# A nanobody interface on an ABM domain-containing protein

The surface covered by the nanobody consisted of a helical stretch of the target, the loop following it and neighbouring strands, where hydrophobic side chains lay among polar and charged ones. The target was an ABM domain-containing protein from Roridomyces roridus, possibly a single domain of the full protein. All structures and outcomes described here were computed, and none was measured.

Target sequence: MVYVVIANMYANEGADIEQQLRTKLPELARGFLETEKGTLTWIPLQDTKDPRKWTIFERYENETSFAAHATEEIQAFLIPKIDVTKLELRFYNEL

Starting nanobody (VHH): QVQLVESGGGLVQAGGSLRLSCAASGLTNNPPGAGWFRQAPGKEREFVAAIYRKGSTDYADSVKGRFTISRDNSKNTQYLQMNSLKPEDTAVYYCAAFELEPGGGAYFRIYWGQGTQVTVSS

Structure prediction before any mutation:
Amino acid sequence: MVYVVIANMYANEGADIEQQLRTKLPELARGFLETEKGTLTWIPLQDTKDPRKWTIFERYENETSFAAHATEEIQAFLIPKIDVTKLELRFYNEL
Amino acid sequence: QVQLVESGGGLVQAGGSLRLSCAASGLTNNPPGAGWFRQAPGKEREFVAAIYRKGSTDYADSVKGRFTISRDNSKNTQYLQMNSLKPEDTAVYYCAAFELEPGGGAYFRIYWGQGTQVTVSS
């Protein structure tokens, strides 16, 4: 079954932080989709009302493909830019 | 059981230096990613510095050039050298450990220390 991940996060305050997320997240998405066979979907989303609220919608061939995706690159980008205490992950099977 | 224990906080005059230490036990990654965060009264906890498993480092703009993160993997200990301290550096400093979740479902797992107070007087 396709494995779905919803990653909710709250960015640190600042227009520069927002701009870095707006620029880098699409670049990361393109890289993952081009290089990771098991990564089917990786779509960064910004909330329409709160510019600090971000969600990444992710789909993988299976749970093992998601586990292989968890990389230091994402960690190193996110840790300085988000409130790490508010990171929330939800997991689903796509029907 | 993961435990992180900070030490080295205290009172220092502006322009002074402090070195914070964080001893870790019970981590499953070796070496883990490591970092420091701080929280001043009435503010959100903010990122200060990180050193990642592969050795690259990041710093908040407000501390770049003044603070240096390092680690001694043989002692499972990370350090934050804080030079040219300013009153605005006054905060509780928390060490953190960042573990990747091999085979897990999370981006990373963060473990926190208890915090150590740093007070910089003008």

Numbering ran sequentially along each chain, without an antibody scheme. Initially, Phe98, Phe108 and Ile110 of the binder's CDR3 loop, with framework Phe37, Phe47 and Trp112, covered a patch around target Ile79, Val84 and Leu87. Tyr107 of CDR3 hydrogen-bonded to target Glu58, while CDR2 met target Glu72 and Ala76. Every change was made in the binder, and each mutant was compared with the baseline, the best design up to that point.

## CDR contacts along the target helix

With tyrosine in place of Asp58 in CDR2, predicted affinity decreased. The aspartate had only grazed target Ala76 and Pro80, whereas the ring rested on Ala76. The binder shifted, bringing its Tyr52 against target Gln75 and losing the backbone hydrogen bond from its Arg53 to target Glu72, which suggested that the extra bulk was poorly accommodated.

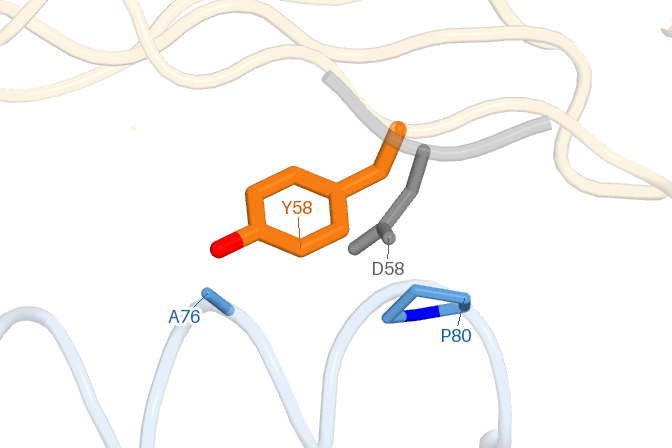
Tyrosine (orange) in place of Asp58 (gray), with target Ala76 and Pro80 (blue). Here and below, any dashes link polar atoms that lie close in one sampled model; the text goes by what most predictions agree on, which may be fewer bonds.

Isoleucine in place of Pro32 in CDR1 left predicted affinity about the same. The proline had no stable target contact, and although isoleucine reached target Gln75, this brought no evident benefit.

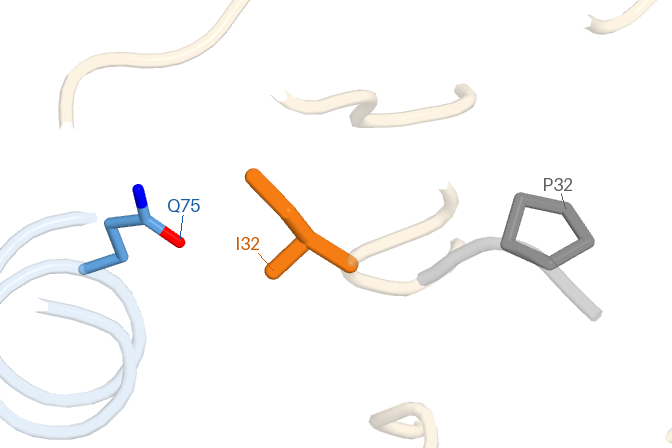
Isoleucine in place of Pro32 near target Gln75, with the old binder overlaid on the new pose.

Methionine in place of Tyr52 in CDR2, with aspartate in place of Glu99 in CDR3, had a neutral predicted effect. Tyrosine had lain against target Glu72 and Ala76, hydrogen-bonding to the latter's backbone. Methionine gave up that bond but added contacts with target Gln75 and Ile79, and the backbone of binder Ala106 bonded to Gln75, perhaps in compensation. Position 99 lost its marginal contact with that glutamine.

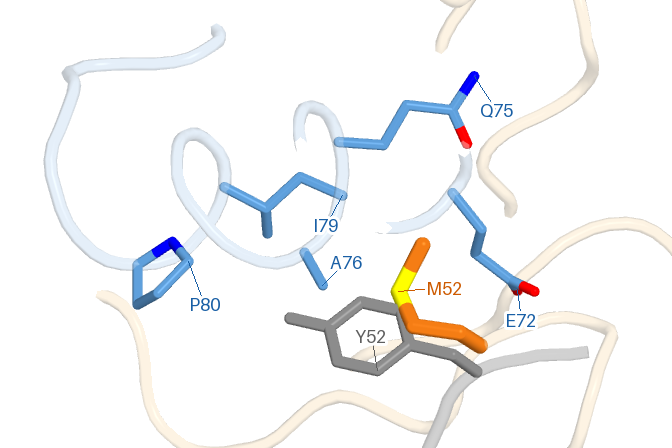
Methionine in place of Tyr52, with target Glu72, Gln75, Ala76 and Ile79.

Phenylalanine in place of Tyr52, again with aspartate in place of Glu99, also left predicted affinity essentially unchanged. The ring still met target Glu72 and Ala76, so the hydroxyl and its hydrogen bond appeared dispensable.

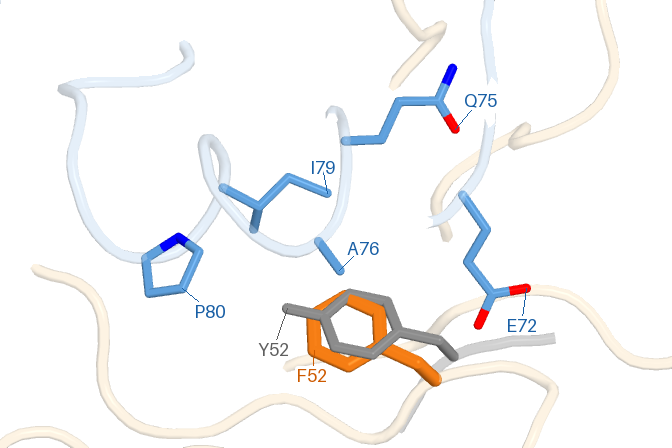
Phenylalanine in place of Tyr52, with target Glu72, Gln75, Ala76 and Ile79.

For leucine in place of Asp58 together with asparagine in place of Gly105 in CDR3, the predicted effect was strongly negative. Leucine settled against target Ala76 and Pro80, while position 105 exchanged glancing contacts with target Phe66, Leu89 and Phe91 for a backbone hydrogen bond to target Glu63. These apparent gains did not explain the result.

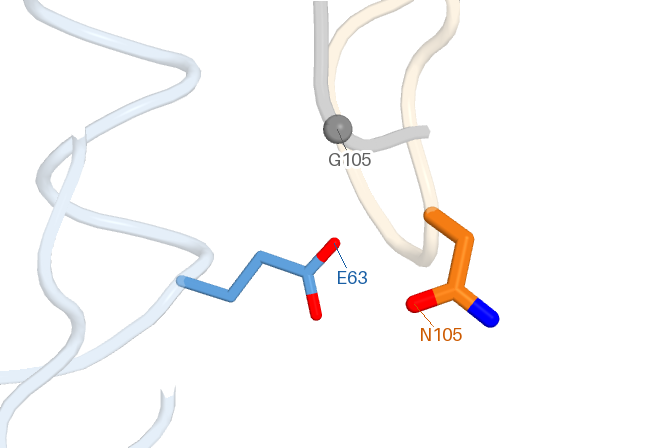
Asparagine in place of Gly105 near target Glu63, with the old binder overlaid on the new pose.

## The hydrophobic patch and its borders

Isoleucine in place of Arg53 in CDR2 and valine in place of Phe108 in CDR3 sharply decreased predicted affinity. The arginine's backbone had bonded to target Glu72, and the phenylalanine had covered target Gln75, Ile79 and Leu87. The mutant could not be placed reliably on the target. Valine was plausibly too small to replace the ring, although the two changes were not separated.

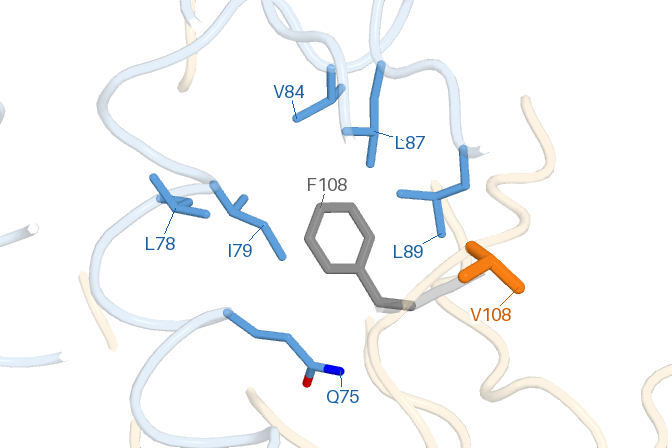
Valine in place of Phe108, with target Gln75, Leu78, Ile79, Val84 and Leu87.

Aspartate in place of Gly105 and valine in place of Ile110, both in CDR3, had a positive predicted effect. Asp105 only brushed target Phe91, and valine retained the isoleucine's contact with target Val84. Binder Phe37 lost its contact with Val84, while binder Glu44 no longer lay close to target Asp83. Less repulsion between these acids may have helped, but neither change could be credited alone. Both were carried into the baseline.

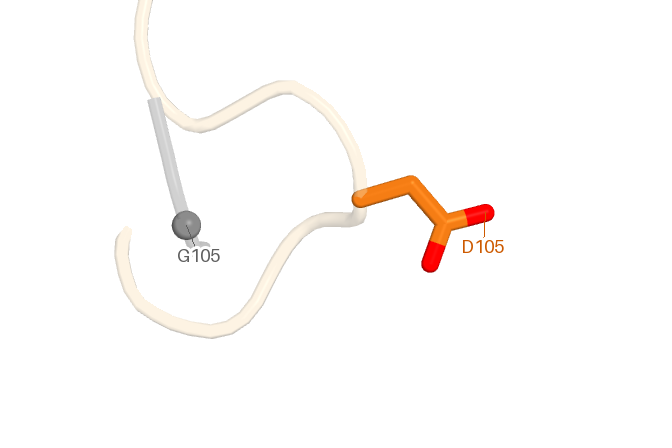
Aspartate in place of Gly105, with the old binder overlaid on the new pose and no target residue near enough to draw.

When glutamine in place of Tyr52 was combined with arginine in place of Lys54 in CDR2, predicted affinity decreased greatly. Glutamine still touched target Glu72 and Ala76. Arginine kept the lysine's backbone bond to target Glu72 and lay against that residue, but lacked its salt bridge to target Glu73. Loss of either the bridge or the aromatic ring could have been responsible.

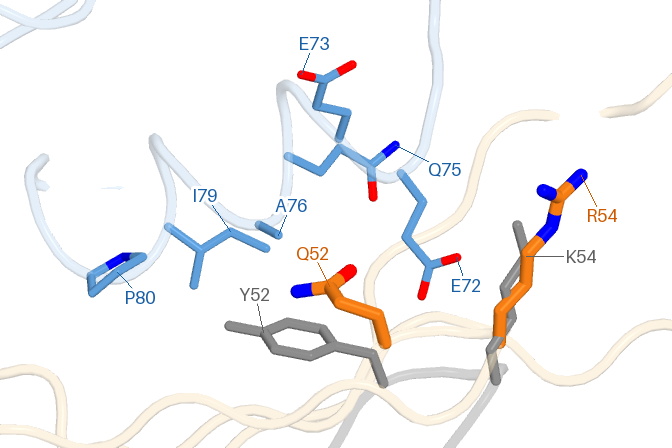
Glutamine in place of Tyr52 and arginine in place of Lys54, with target Glu72, Glu73 and Ala76.

Threonine in place of Ser56 in CDR2 made no appreciable difference to predicted affinity. Neither residue engaged the target consistently, so the added methyl group presumably had little to act on.

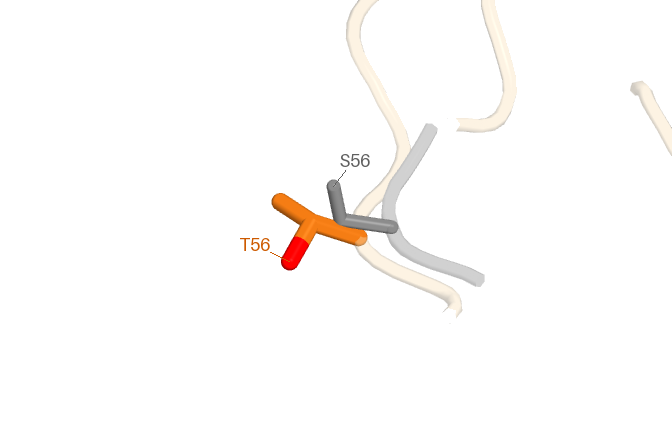
Threonine in place of Ser56, with no target residue near enough to draw.

The predicted effect of histidine in place of Tyr52, with tyrosine in place of Leu100 in CDR3, was neutral. Histidine stayed against target Ala76 but left Glu72, while position 100 traded target Thr71 for Glu72 and retained Gln75. Binder Arg53 replaced its backbone bond to target Glu72 with a salt bridge. These exchanges may have roughly cancelled.

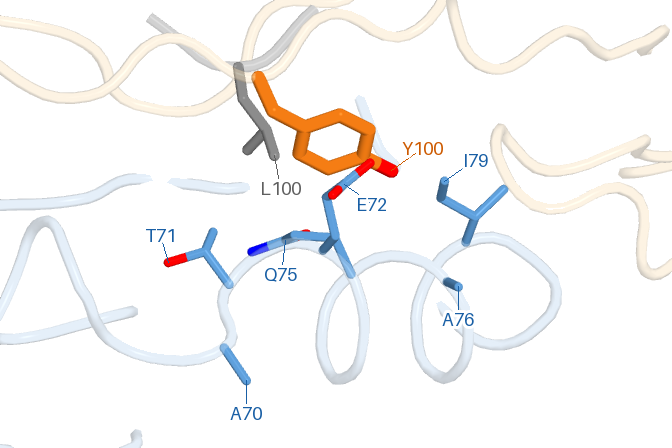
Tyrosine in place of Leu100, with target Thr71, Glu72 and Gln75.

Arginine in place of Tyr52 with tryptophan in place of Tyr107 in CDR3 produced a large decrease in predicted affinity. In this baseline, Tyr107 lay against target Phe66 and Ala70 and hydrogen-bonded to the backbone of target Ala67 and Ala70. No dependable arrangement emerged for the mutant. Tryptophan's larger ring and missing hydroxyl offered one explanation, and the loss of aromatic packing at position 52 another.

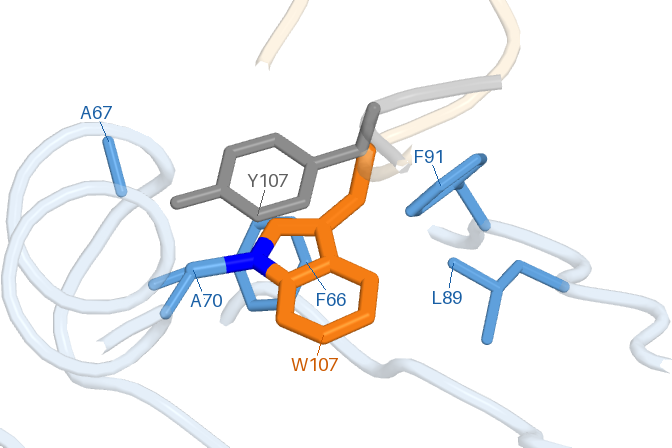
Tryptophan in place of Tyr107, with target Phe66, Ala67 and Ala70.

On its own, arginine in place of Phe108 had a strongly negative predicted effect. Where the ring had rested on target Gln75, Ile79 and Leu87, no contacts could now be assigned with confidence. A charged group was probably costly to bury against this largely nonpolar surface.

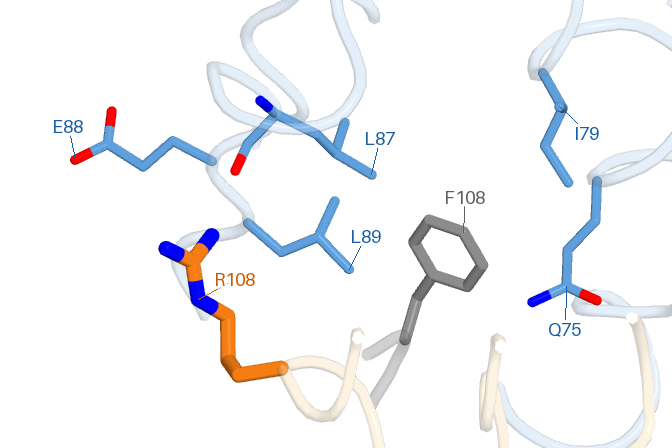
Arginine in place of Phe108, overlaid on the earlier pose, with target Gln75, Ile79 and Leu87.

With leucine in place of Asp58 as the only change, predicted affinity decreased steeply. The aspartate had merely skimmed target Ala76 and Pro80, yet the mutant had no well-defined placement. The contacts did not account for this, but leucine may also have contributed to the earlier loss alongside Asn105.

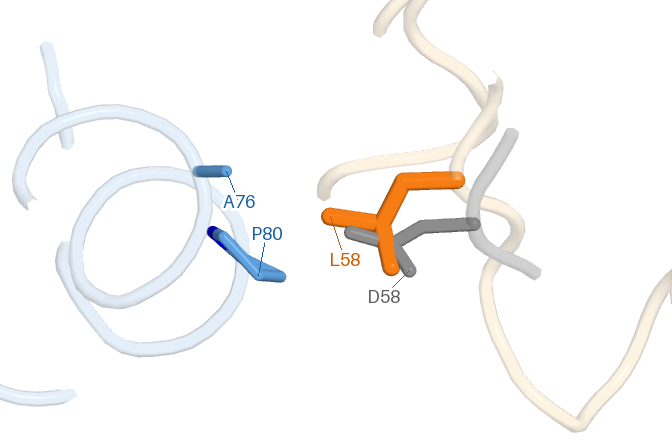
Leucine in place of Asp58, with target Ala76 and Pro80.

Serine in place of Phe98 and leucine in place of Tyr107, both in CDR3, greatly decreased predicted affinity. Phe98 had contacted target Ile79, and Tyr107 had supplied both packing and hydrogen bonds around target Ala70. The mutant's position was uncertain, perhaps because removing two aromatic rings left too little complementary surface.

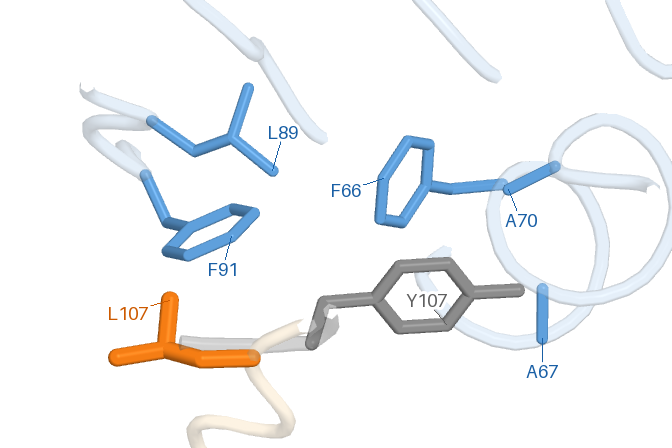
Leucine in place of Tyr107, overlaid on the earlier pose, with target Phe66, Ala67 and Ala70.

For glycine in place of Lys54 with proline in place of Tyr107, the predicted effect was large and negative. Glycine preserved the backbone bond to target Glu72 but could not form the salt bridge to Glu73. Proline touched target Phe91 and reproduced none of the tyrosine's contacts. Either loss might have mattered.

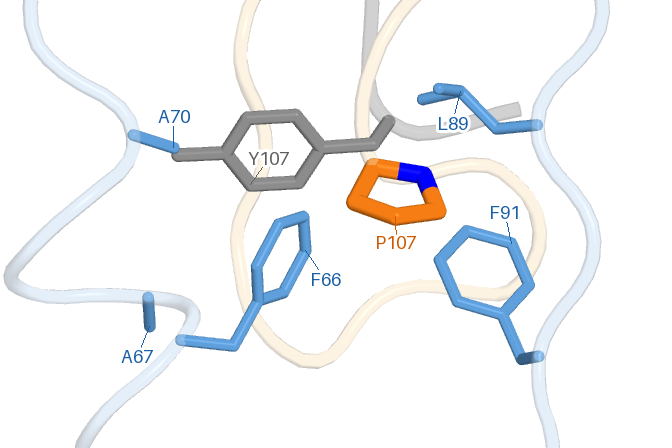
Proline in place of Tyr107, with target Phe66, Ala70 and Phe91.

## Loop positions at the rim

Aspartate in place of Glu101 in CDR3 increased predicted affinity. Neither acid made a lasting target contact, but binder Tyr107 gained packing against target Glu58. The shorter side chain may have acted indirectly, through the conformation of the loop. This change joined the baseline.

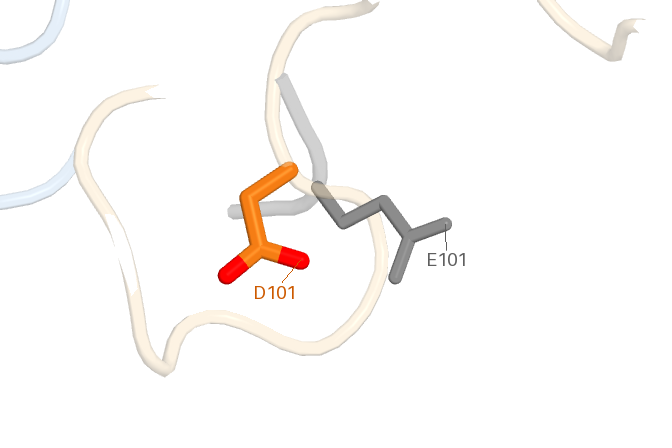
Aspartate in place of Glu101, with no target residue near enough to draw.

Isoleucine in place of Pro32, combined with threonine in place of Ser56, had a negative predicted effect. Unlike proline, isoleucine reached target Glu72 and Gln75, while position 56 remained unengaged. Target Glu72 gained a salt bridge with binder Arg53 but lost its contact with binder Tyr52 and its bonds to the backbone of Arg53 and Lys54. The isoleucine may thus have disturbed the seating of CDR2.

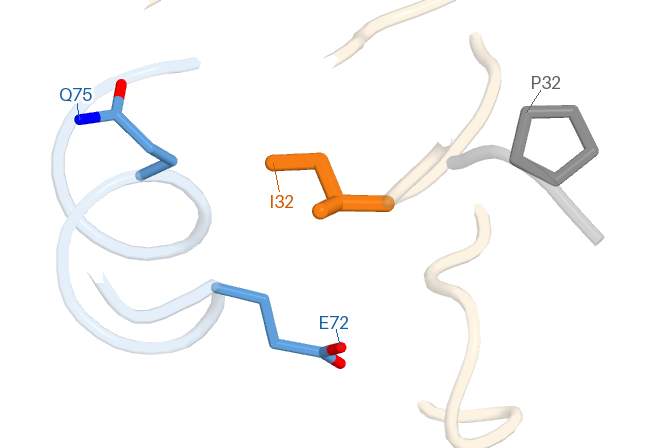
Isoleucine in place of Pro32 near target Glu72 and Gln75, with the old binder overlaid on the new pose.

With alanine in place of Asp58, predicted affinity decreased. The faint contacts with target Ala76 and Pro80 disappeared, and binder Tyr107 exchanged target Glu58 and Leu78 for Ala70. Since small, aliphatic and aromatic replacements had all fared worse, the aspartate's charge or polarity seemed a likelier requirement than size alone.

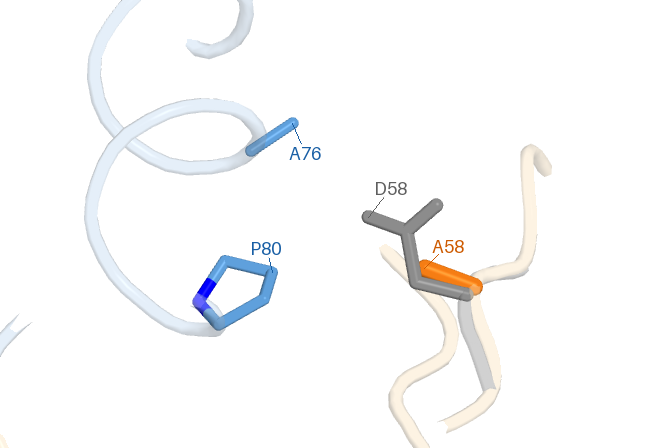
Alanine in place of Asp58, with target Ala76 and Pro80.

Isoleucine in place of Pro32, made alone on this baseline, had a strongly negative predicted effect. It again touched target Gln75. Hydrogen bonds appeared elsewhere, but binder Lys54 lost its backbone bond to target Glu72, binder Phe98 and Leu100 left target Gln75 and Thr71 respectively, and binder Asp61 approached the like-charged target Asp16. The same change had been neutral in the starting design, so its cost apparently depended on the surrounding loops.

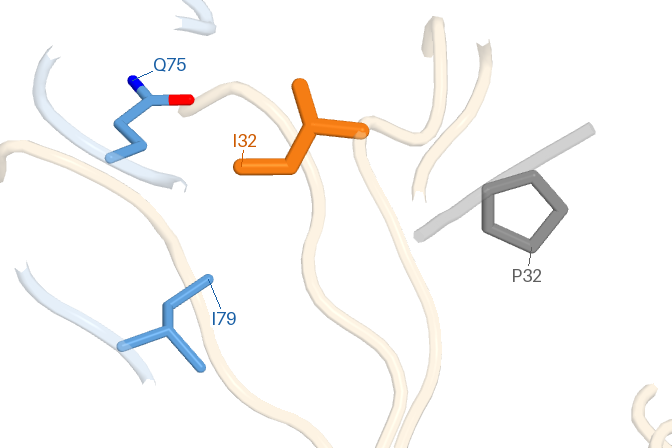
Isoleucine in place of Pro32 near target Gln75 and Ile79, with the old binder overlaid on the new pose.

## The interface as a whole

The best design carried aspartate in place of Glu101, aspartate in place of Gly105 and valine in place of Ile110. Its predicted affinity was far higher than that of the starting nanobody, and its interface was modelled with moderate confidence.

Final nanobody: QVQLVESGGGLVQAGGSLRLSCAASGLTNNPPGAGWFRQAPGKEREFVAAIYRKGSTDYADSVKGRFTISRDNSKNTQYLQMNSLKPEDTAVYYCAAFELDPGGDAYFRVYWGQGTQVTVSS

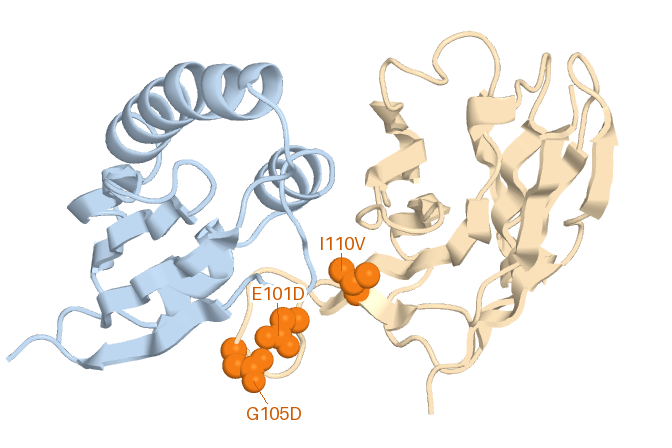
The final complex, with the target in pale blue, the binder in pale orange and side chains differing from the start as orange spheres.

The predictions favoured an aromatic CDR3 core, with Phe108 over target Leu78, Ile79, Val84 and Leu87, and Phe98 against target Gln75 and Ile79. Binder Tyr107 lay among target Phe66, Ile74 and Leu89 while hydrogen-bonding to target Glu58. Of these rings, only Phe108 was changed alone. Binder Phe47, Val110 and Trp112 extended the hydrophobic cover across target Pro80 and Val84.

Along the helix, the favoured CDR2 kept backbone bonds from Arg53 and Lys54 to target Glu72, with aspartate at position 58. Binder position 52 accepted tyrosine, phenylalanine, methionine or histidine, whereas glutamine and arginine appeared only in unfavourable double mutants.

The predictions argued against removing the CDR3 rings, placing arginine at position 108, replacing Asp58 or, less certainly, Lys54, and introducing isoleucine at position 32 in the final background. The gains came with modest CDR3 changes around an intact aromatic core, and none of those changes added a direct target contact of its own.